Biochemist: The target is a PilZ domain protein from Tsuneonella, with the sequence: MADERSEQRHPLDVWGYYRTSSGGKREVPIKDLSETGCRFYDKFSSLLPDMQISLRIETLGPFPATVRWQEDGYVGVEFEHRLYGPTFDHIRLRLSRQST

The starting minibinder is: GNSEDKWWLKEAKKQYLKTLKKIIKFFEKSKNPEAGEELKEAKKLEEKVKNAKNAKEFMASLQKDYFIVYLAYLLIKEKEEKQ

A model of the two together, with the target as the first chain:
Amino acid sequence: MADERSEQRHPLDVWGYYRTSSGGKREVPIKDLSETGCRFYDKFSSLLPDMQISLRIETLGPFPATVRWQEDGYVGVEFEHRLYGPTFDHIRLRLSRQST
Amino acid sequence: GNSEDKWWLKEAKKQYLKTLKKIIKFFEKSKNPEAGEELKEAKKLEEKVKNAKNAKEFMASLQKDYFIVYLAYLLIKEKEEKQ
Repeated sequence: MADERSEQRHPLDVWGYYRTSSGGKREVPIKDLSETGCRFYDKFSSLLPDMQISLRIETLGPFPATVRWQEDGYVGVEFEHRLYGPTFDHIRLRLSRQST
Repeated sequence: GNSEDKWWLKEAKKQYLKTLKKIIKFFEKSKNPEAGEELKEAKKLEEKVKNAKNAKEFMASLQKDYFIVYLAYLLIKEKEEKQ
């Protein structure tokens, strides 16, 4: 049976800005988003699982997040708090860019 | 919770307050009649951010309030740019 995975979307460039407790600051393209987490690309990332970051997505946030995995420059983070639904919808619209 | 939670809350307050101050200045200078009401809401939110005590309550209660103020700012700004 086909499932929703077949509707993979082409992410548009939506930029995230994260900070670490050591003062590091990086701009990263957001690749995917859910209400509980996101995935971004961080070339040559030094992020490790369980590190805490402050992630701002465009002008929304920052959101406290914990690094869950990192592989080949891709980083998955889990938000400490579920995103407010309308905030998620707003960012998702920018990611998918809709035609009128 | 540890020293990481404390740095995050401090950092978040700093960033939210910086953005809110810009929004408040915009509403103060705006000629749109709706900006007066939105200014009041933005100032209420600024006080809530200043008084936040922990990251959990900060995010659980303030995400909605911030989005509403932010959206109002975008809508009024867009109308003024079409002037």

Structural biologist: All the structures and outcomes here are computed predictions, with no experimental check behind them.

Biochemist: The first trial makes W7H/E11Y in the binder's first helix. What happens?

Structural biologist: The pair is disfavored by the calculation, so the starting design remains the parent sequence. W7 lies against target T20, S21, I53 and S54, while E11 forms a salt bridge with target R19. With a smaller ring and no acid, the binder has no reliable placement, though either mutation could be responsible.

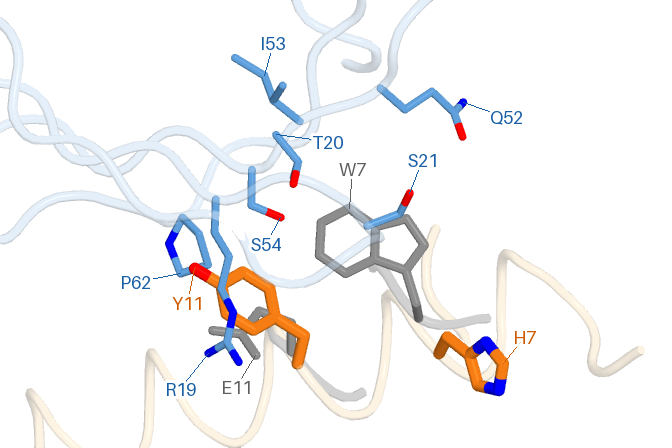
W7H/E11Y near target R19, T20, S21 and S54, with old side chains gray, new ones orange and target residues blue. Dashes in these pictures mark polar contacts in a single prediction; the text counts only contacts that most of the models share.

Biochemist: What about W8F/Q15E, on the same helix?

Structural biologist: The calculation favors it, and it becomes the parent sequence. W8 touches target F63 and P64; F8 keeps both and adds target S54 and P62. Binder position 15 meets target P62 either way. The smaller ring may fit this largely nonpolar patch better, but the two mutations aren't separated.

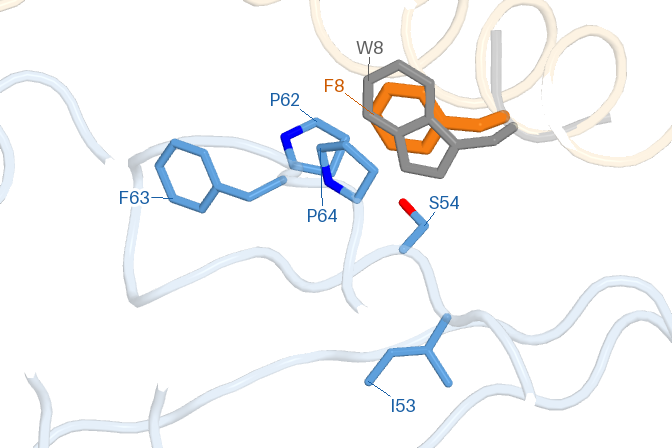
W8F beside target S54, P62, F63 and P64.

Biochemist: And W7F/E15K?

Structural biologist: That is strongly disfavored. W7 spans target R19 to S21 and Q52 to S54, and E15 rests on target P62, but the variant has no convincing docked position. Lost ring surface, the charge reversal or both may be the cause.

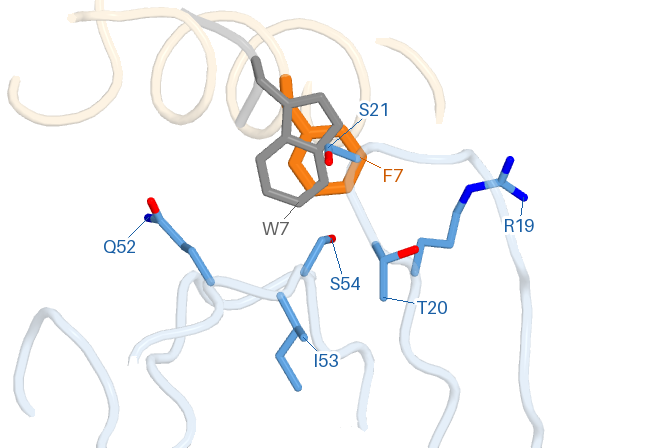
W7F with target R19 to S21 and Q52 to S54.

Biochemist: How does F8W/Y16F/M59E/L71S fare?

Structural biologist: The calculation disfavors it heavily. W8 loses target P62 and F63. F16 lacks the hydroxyl that bonds to the target's P62 backbone. In helix 3, M59 covers target F63, P64 and H81, whereas charged E59 only grazes the last two. Binder position 71 makes no lasting contact either way. E15 gains a salt bridge to target R56 and A12 meets target P62, evidently without compensating.

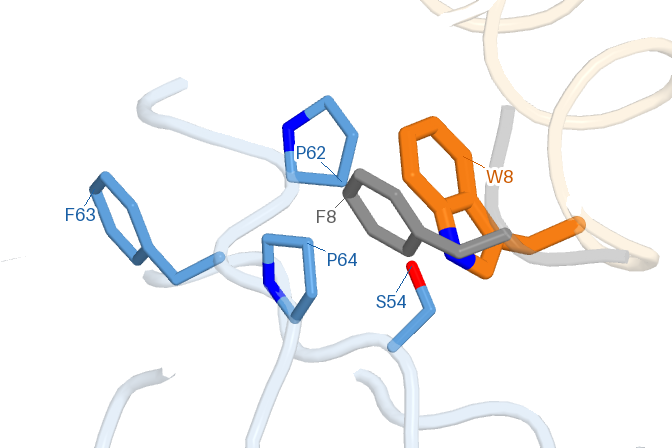
F8W against target S54, P62, F63 and P64.

Biochemist: What does E4F do, near the start of helix 1?

Structural biologist: It is favored and joins the parent sequence. E4 only brushes target Q52, while F4 settles against target Q52, I53 and P64, plausibly extending the nonpolar surface beside binder F8. Elsewhere, A12 gains target P62, Q63 gains target F63, and E15 pairs with target R56. W7 gives up target Q52 and I53, and Y16 loses its hydrogen bond.

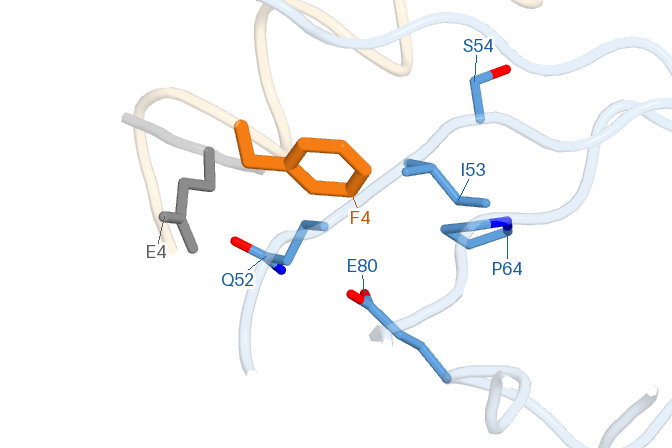
E4F next to target Q52, I53 and P64.

Biochemist: What comes of G1S/L45I/A55V/Y66Q?

Structural biologist: The calculation favors the set, and all four carry forward. The backbone of S1 hydrogen-bonds to target Q52, and V55 in helix 3 reaches target H81, where neither predecessor makes steady contact. Binder position 45, in helix 2, stays off the interface. Q66 keeps the tyrosine's contact with target L60 but bonds to the target backbone at G61 instead of T59. Binder Y70 also lets go of T59. No single mutation can take the credit.

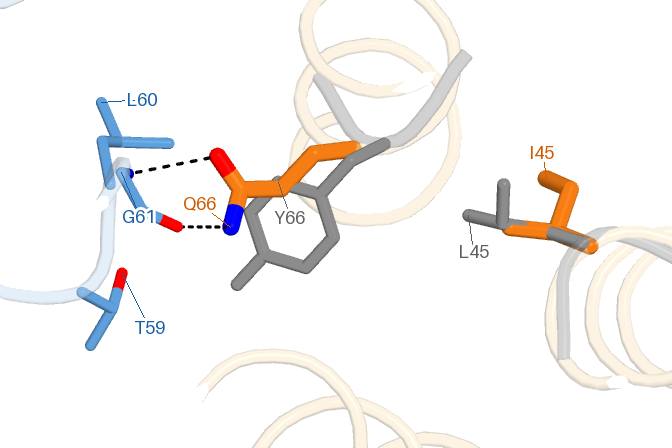
Y66Q and L45I, with target T59, L60 and G61.

Biochemist: How about A12R/L74I?

Structural biologist: It is strongly disfavored, with no dependable model of the complex. A12 in helix 1 sits against target P62, while L74 in helix 3 just skims target H90. Arginine probably needs more room than the alanine site offers, though this trial doesn't isolate it.

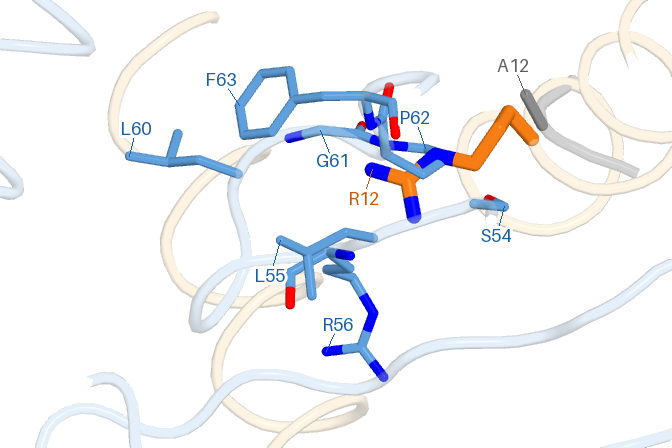
A12R laid onto the parent's pose, near target R56, P62 and F63.

Biochemist: And F58L, in helix 3?

Structural biologist: The calculation disfavors it. F58 hardly touches target P62, and L58 has no steady contact. Yet the binder shifts: K64 loses target Y84 and Q66 loses target L60 and G61, although Y16 regains its bond to target P62. The ring may help position the helix.

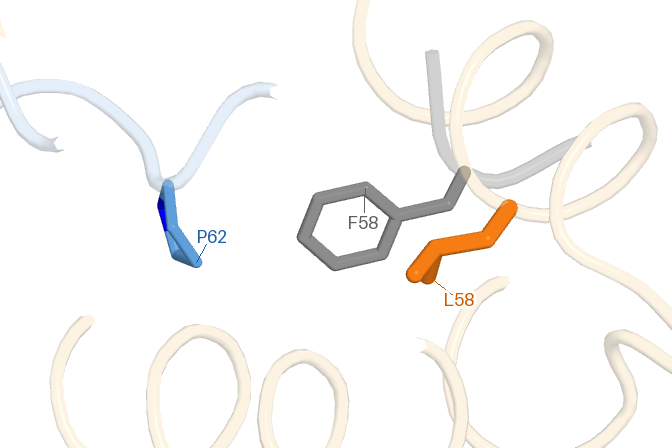
F58L alongside target P62.

Biochemist: What happens next door with M59R?

Structural biologist: The calculation is indifferent, so the parent sequence keeps methionine. M59 contacts target F63, P64 and H81; R59 keeps only H81 but adds a hydrogen bond to it. Binder L62 also picks up target G61 and F63, so gains may offset losses.

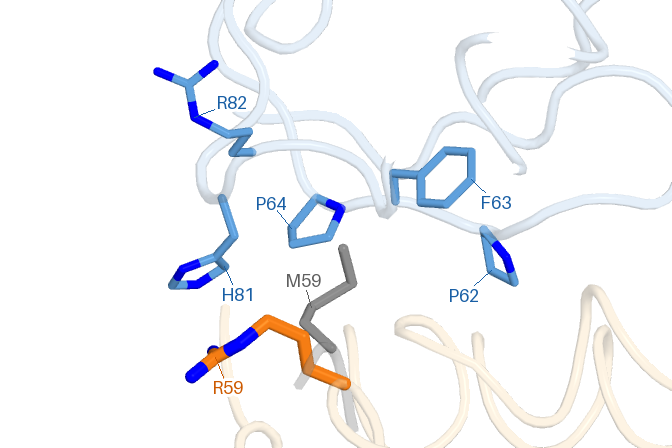
M59R among target F63, P64 and H81.

Biochemist: What about A12L?

Structural biologist: It is disfavored by a wide margin. Alanine's methyl group rests on target P62, and with leucine the binder cannot be placed reliably. This single mutation suggests that the space is too tight for a large side chain, even a hydrophobic one.

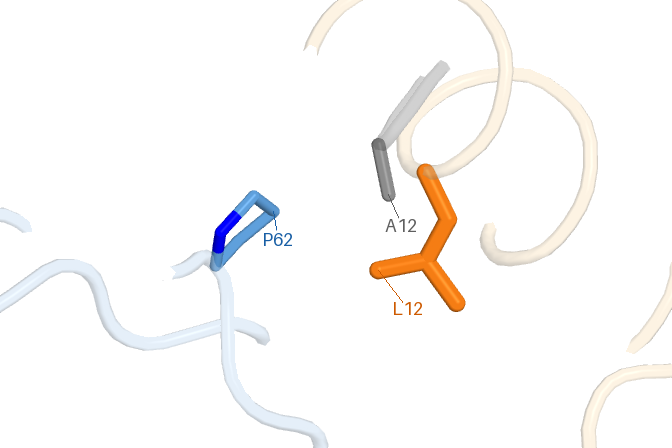
A12L facing target P62.

Biochemist: How does D5N/F8V/E11N/Q63R turn out?

Structural biologist: The calculation strongly disfavors it and finds no convincing arrangement. D5N removes a like charge near target E80, which might help alone. But the set also removes the F8 ring, E11's salt bridge with target R19, and Q63 in helix 3, which contacts target F63, L83 and Y84 and bonds to the Y84 backbone. The blame can't be apportioned.

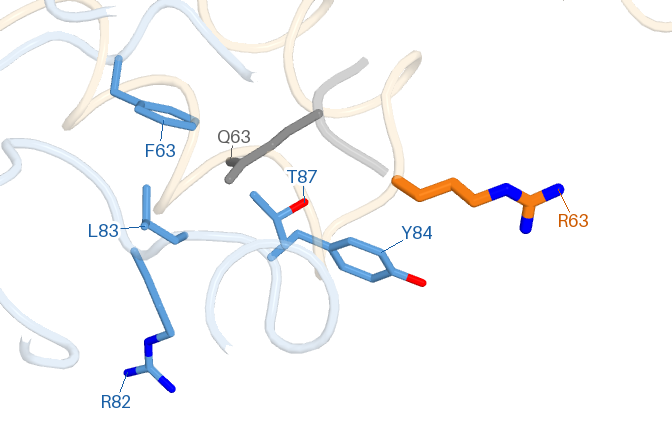
Q63R superimposed on the parent's pose, with target F63, L83 and Y84.

Biochemist: And E28K/V55T/Q63N/Q66D?

Structural biologist: That is heavily disfavored. N63 and D66 lose the glutamines' contacts, including the bonds to the target backbone at Y84 and G61, perhaps because each is a carbon shorter. T55 only grazes target P64 and H81, and binder position 28 stays clear of the interface. The binder shifts, with K64 and F67 leaving target Y84 and M59 leaving target F63.

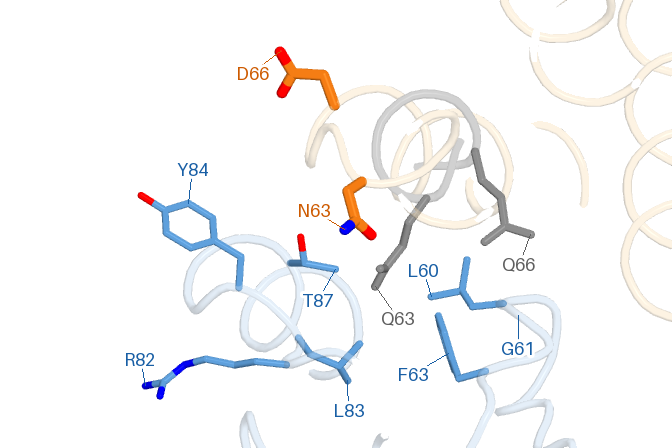
Q63N/Q66D with target L60, G61, L83 and Y84.

Biochemist: What is the result for F4P/F8K/K64R/L74V?

Structural biologist: It is sharply disfavored, leaving no trustworthy pose. Both rings around target P64 disappear; proline may disturb helix 1, and lysine brings charge to a nonpolar patch. The mutations at K64, against target Y84, and L74, near target H90, are chemically milder, but their share is unknown.

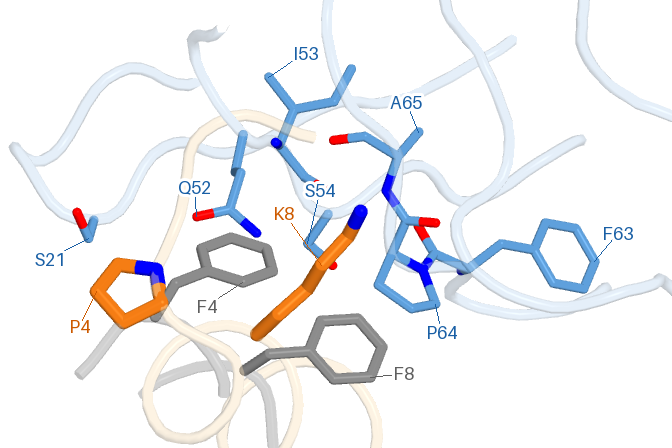
F4P/F8K overlaid on the parent's pose, near target I53, F63 and P64.

Biochemist: What does F4L do?

Structural biologist: The calculation disfavors it strongly. F4 lies on target Q52, I53 and P64, whereas the leucine variant has no settled placement. Hydrophobicity alone seems insufficient. Still, earlier designs dock with glutamate here, so lost contacts don't fully explain the drop.

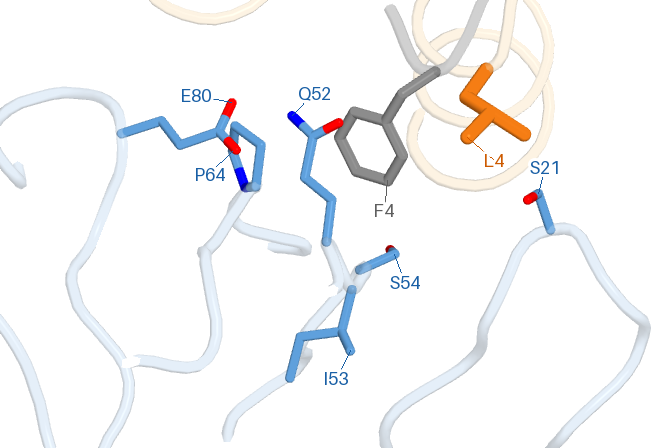
F4L laid onto the parent's pose, beside target Q52, I53 and P64.

Biochemist: How about Q66L?

Structural biologist: It is disfavored. Leucine's side chain cannot make glutamine's hydrogen bond to target G61, which it merely brushes, and it loses target L60. Binder Y70 recovers its bond to target T59 but leaves target H90. A hydrogen-bonding group appears useful here.

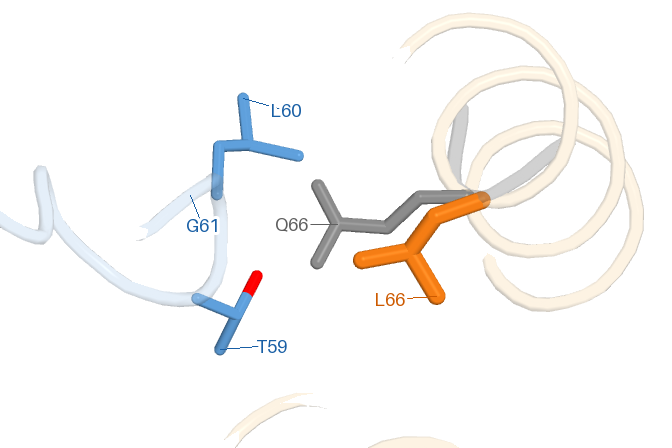
Q66L by target T59, L60 and G61.

Biochemist: And F8T?

Structural biologist: The calculation heavily disfavors it and cannot place the binder with confidence. F8 spans target S54, P62, F63 and P64. Threonine is probably too small and polar to cover them, and it also suits helices less well.

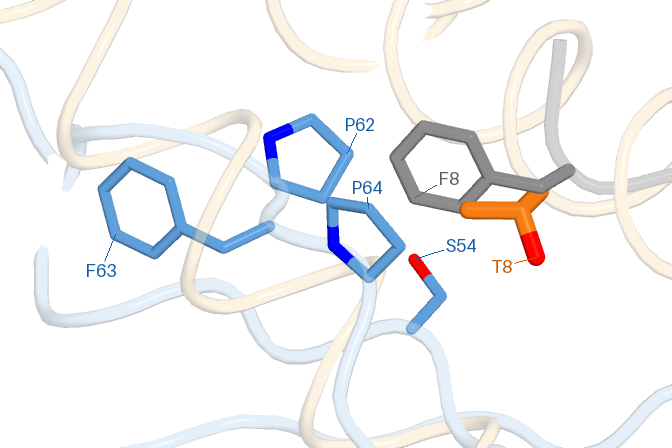
F8T superimposed on the parent's pose, with target S54, P62, F63 and P64.

Biochemist: Where does A12K/T19M land?

Structural biologist: It is strongly disfavored, again without a reliable complex. T19 in helix 1 has only glancing contact with target T59, and its part is unresolved. Lysine replacing the alanine against target P62 fits the crowding inferred for leucine and arginine.

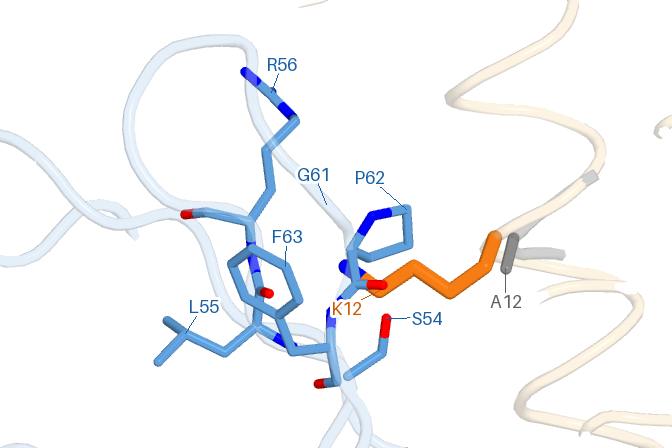
A12K overlaid on the parent's pose, near target R56, G61 and P62.

Biochemist: What about Q66E/L74M?

Structural biologist: The calculation disfavors it by a large margin. E66 still touches target L60 but loses the bond to target G61, plausibly because a carboxylate cannot donate a hydrogen bond to a backbone carbonyl. M74 swaps faint contact with target H90 for faint contact with target E58 and R94, and may contribute too. Binder L62 gains target G61.

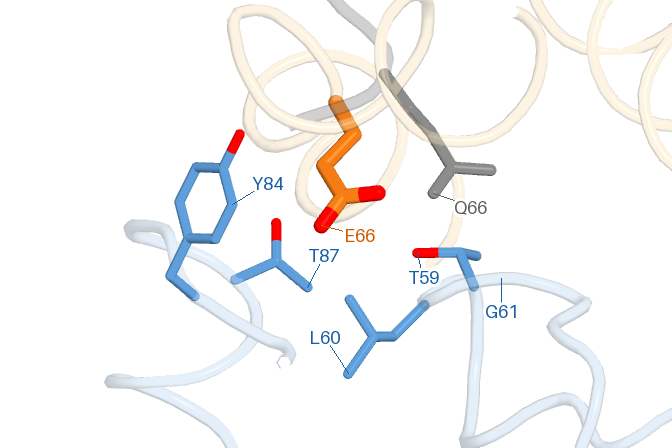
Q66E near target T59, L60 and G61.

Biochemist: And F4W/F8L?

Structural biologist: It is strongly disfavored, with no clear docking. Both phenylalanines meet target P64, and enlarging one while removing the other's ring may spoil their joint fit. Neither mutation is isolated here.

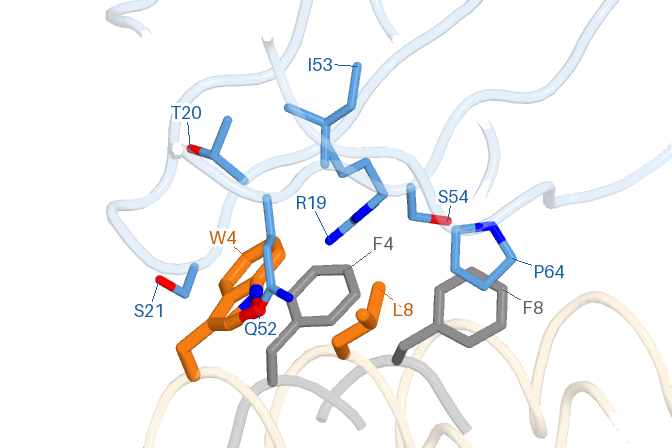
F4W/F8L with target Q52, I53, S54 and P64.

Biochemist: Which design comes out best overall?

Structural biologist: The one carrying G1S/E4F/W8F/Q15E/L45I/A55V/Y66Q, which the calculation strongly favors over the start and models with a confident interface. Its sequence is: SNSFDKWFLKEAKKEYLKTLKKIIKFFEKSKNPEAGEELKEAKKIEEKVKNAKNVKEFMASLQKDQFIVYLAYLLIKEKEEKQ

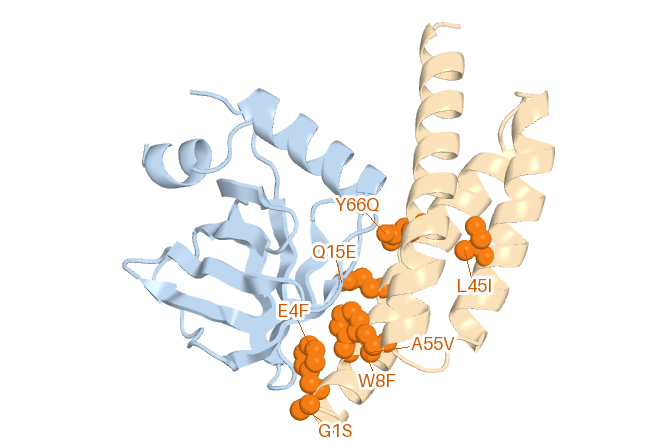
The whole final complex, with the target pale blue, the binder pale orange and side chains that differ from the start as orange spheres.

Biochemist: So what does this target want from a binder?

Structural biologist: The predictions favor two helices gathered around the target's L60 to P64 stretch. On binder helix 1, they prefer phenylalanines at 4 and 8 against target P64, and a small alanine at 12 against target P62. W7 covers target R19 to S21, and E11 and E15 pair with target R19 and R56, although those three binder positions are never changed alone.

On helix 3, the favored design has glutamines at 63 and 66, long enough to bond to the target backbone at Y84 and G61. V55 and M59 meet target H81, with arginine tolerated at 59. F67 lies over target Y84, P86, T87 and H90, and Y70 touches target L60 and H90.

The predictions argue against bulk at binder position 12, replacing either phenylalanine at 4 or 8, shortening both glutamines, and leucine or an acid at 66. They also favor keeping F58, despite how little of the target it touches.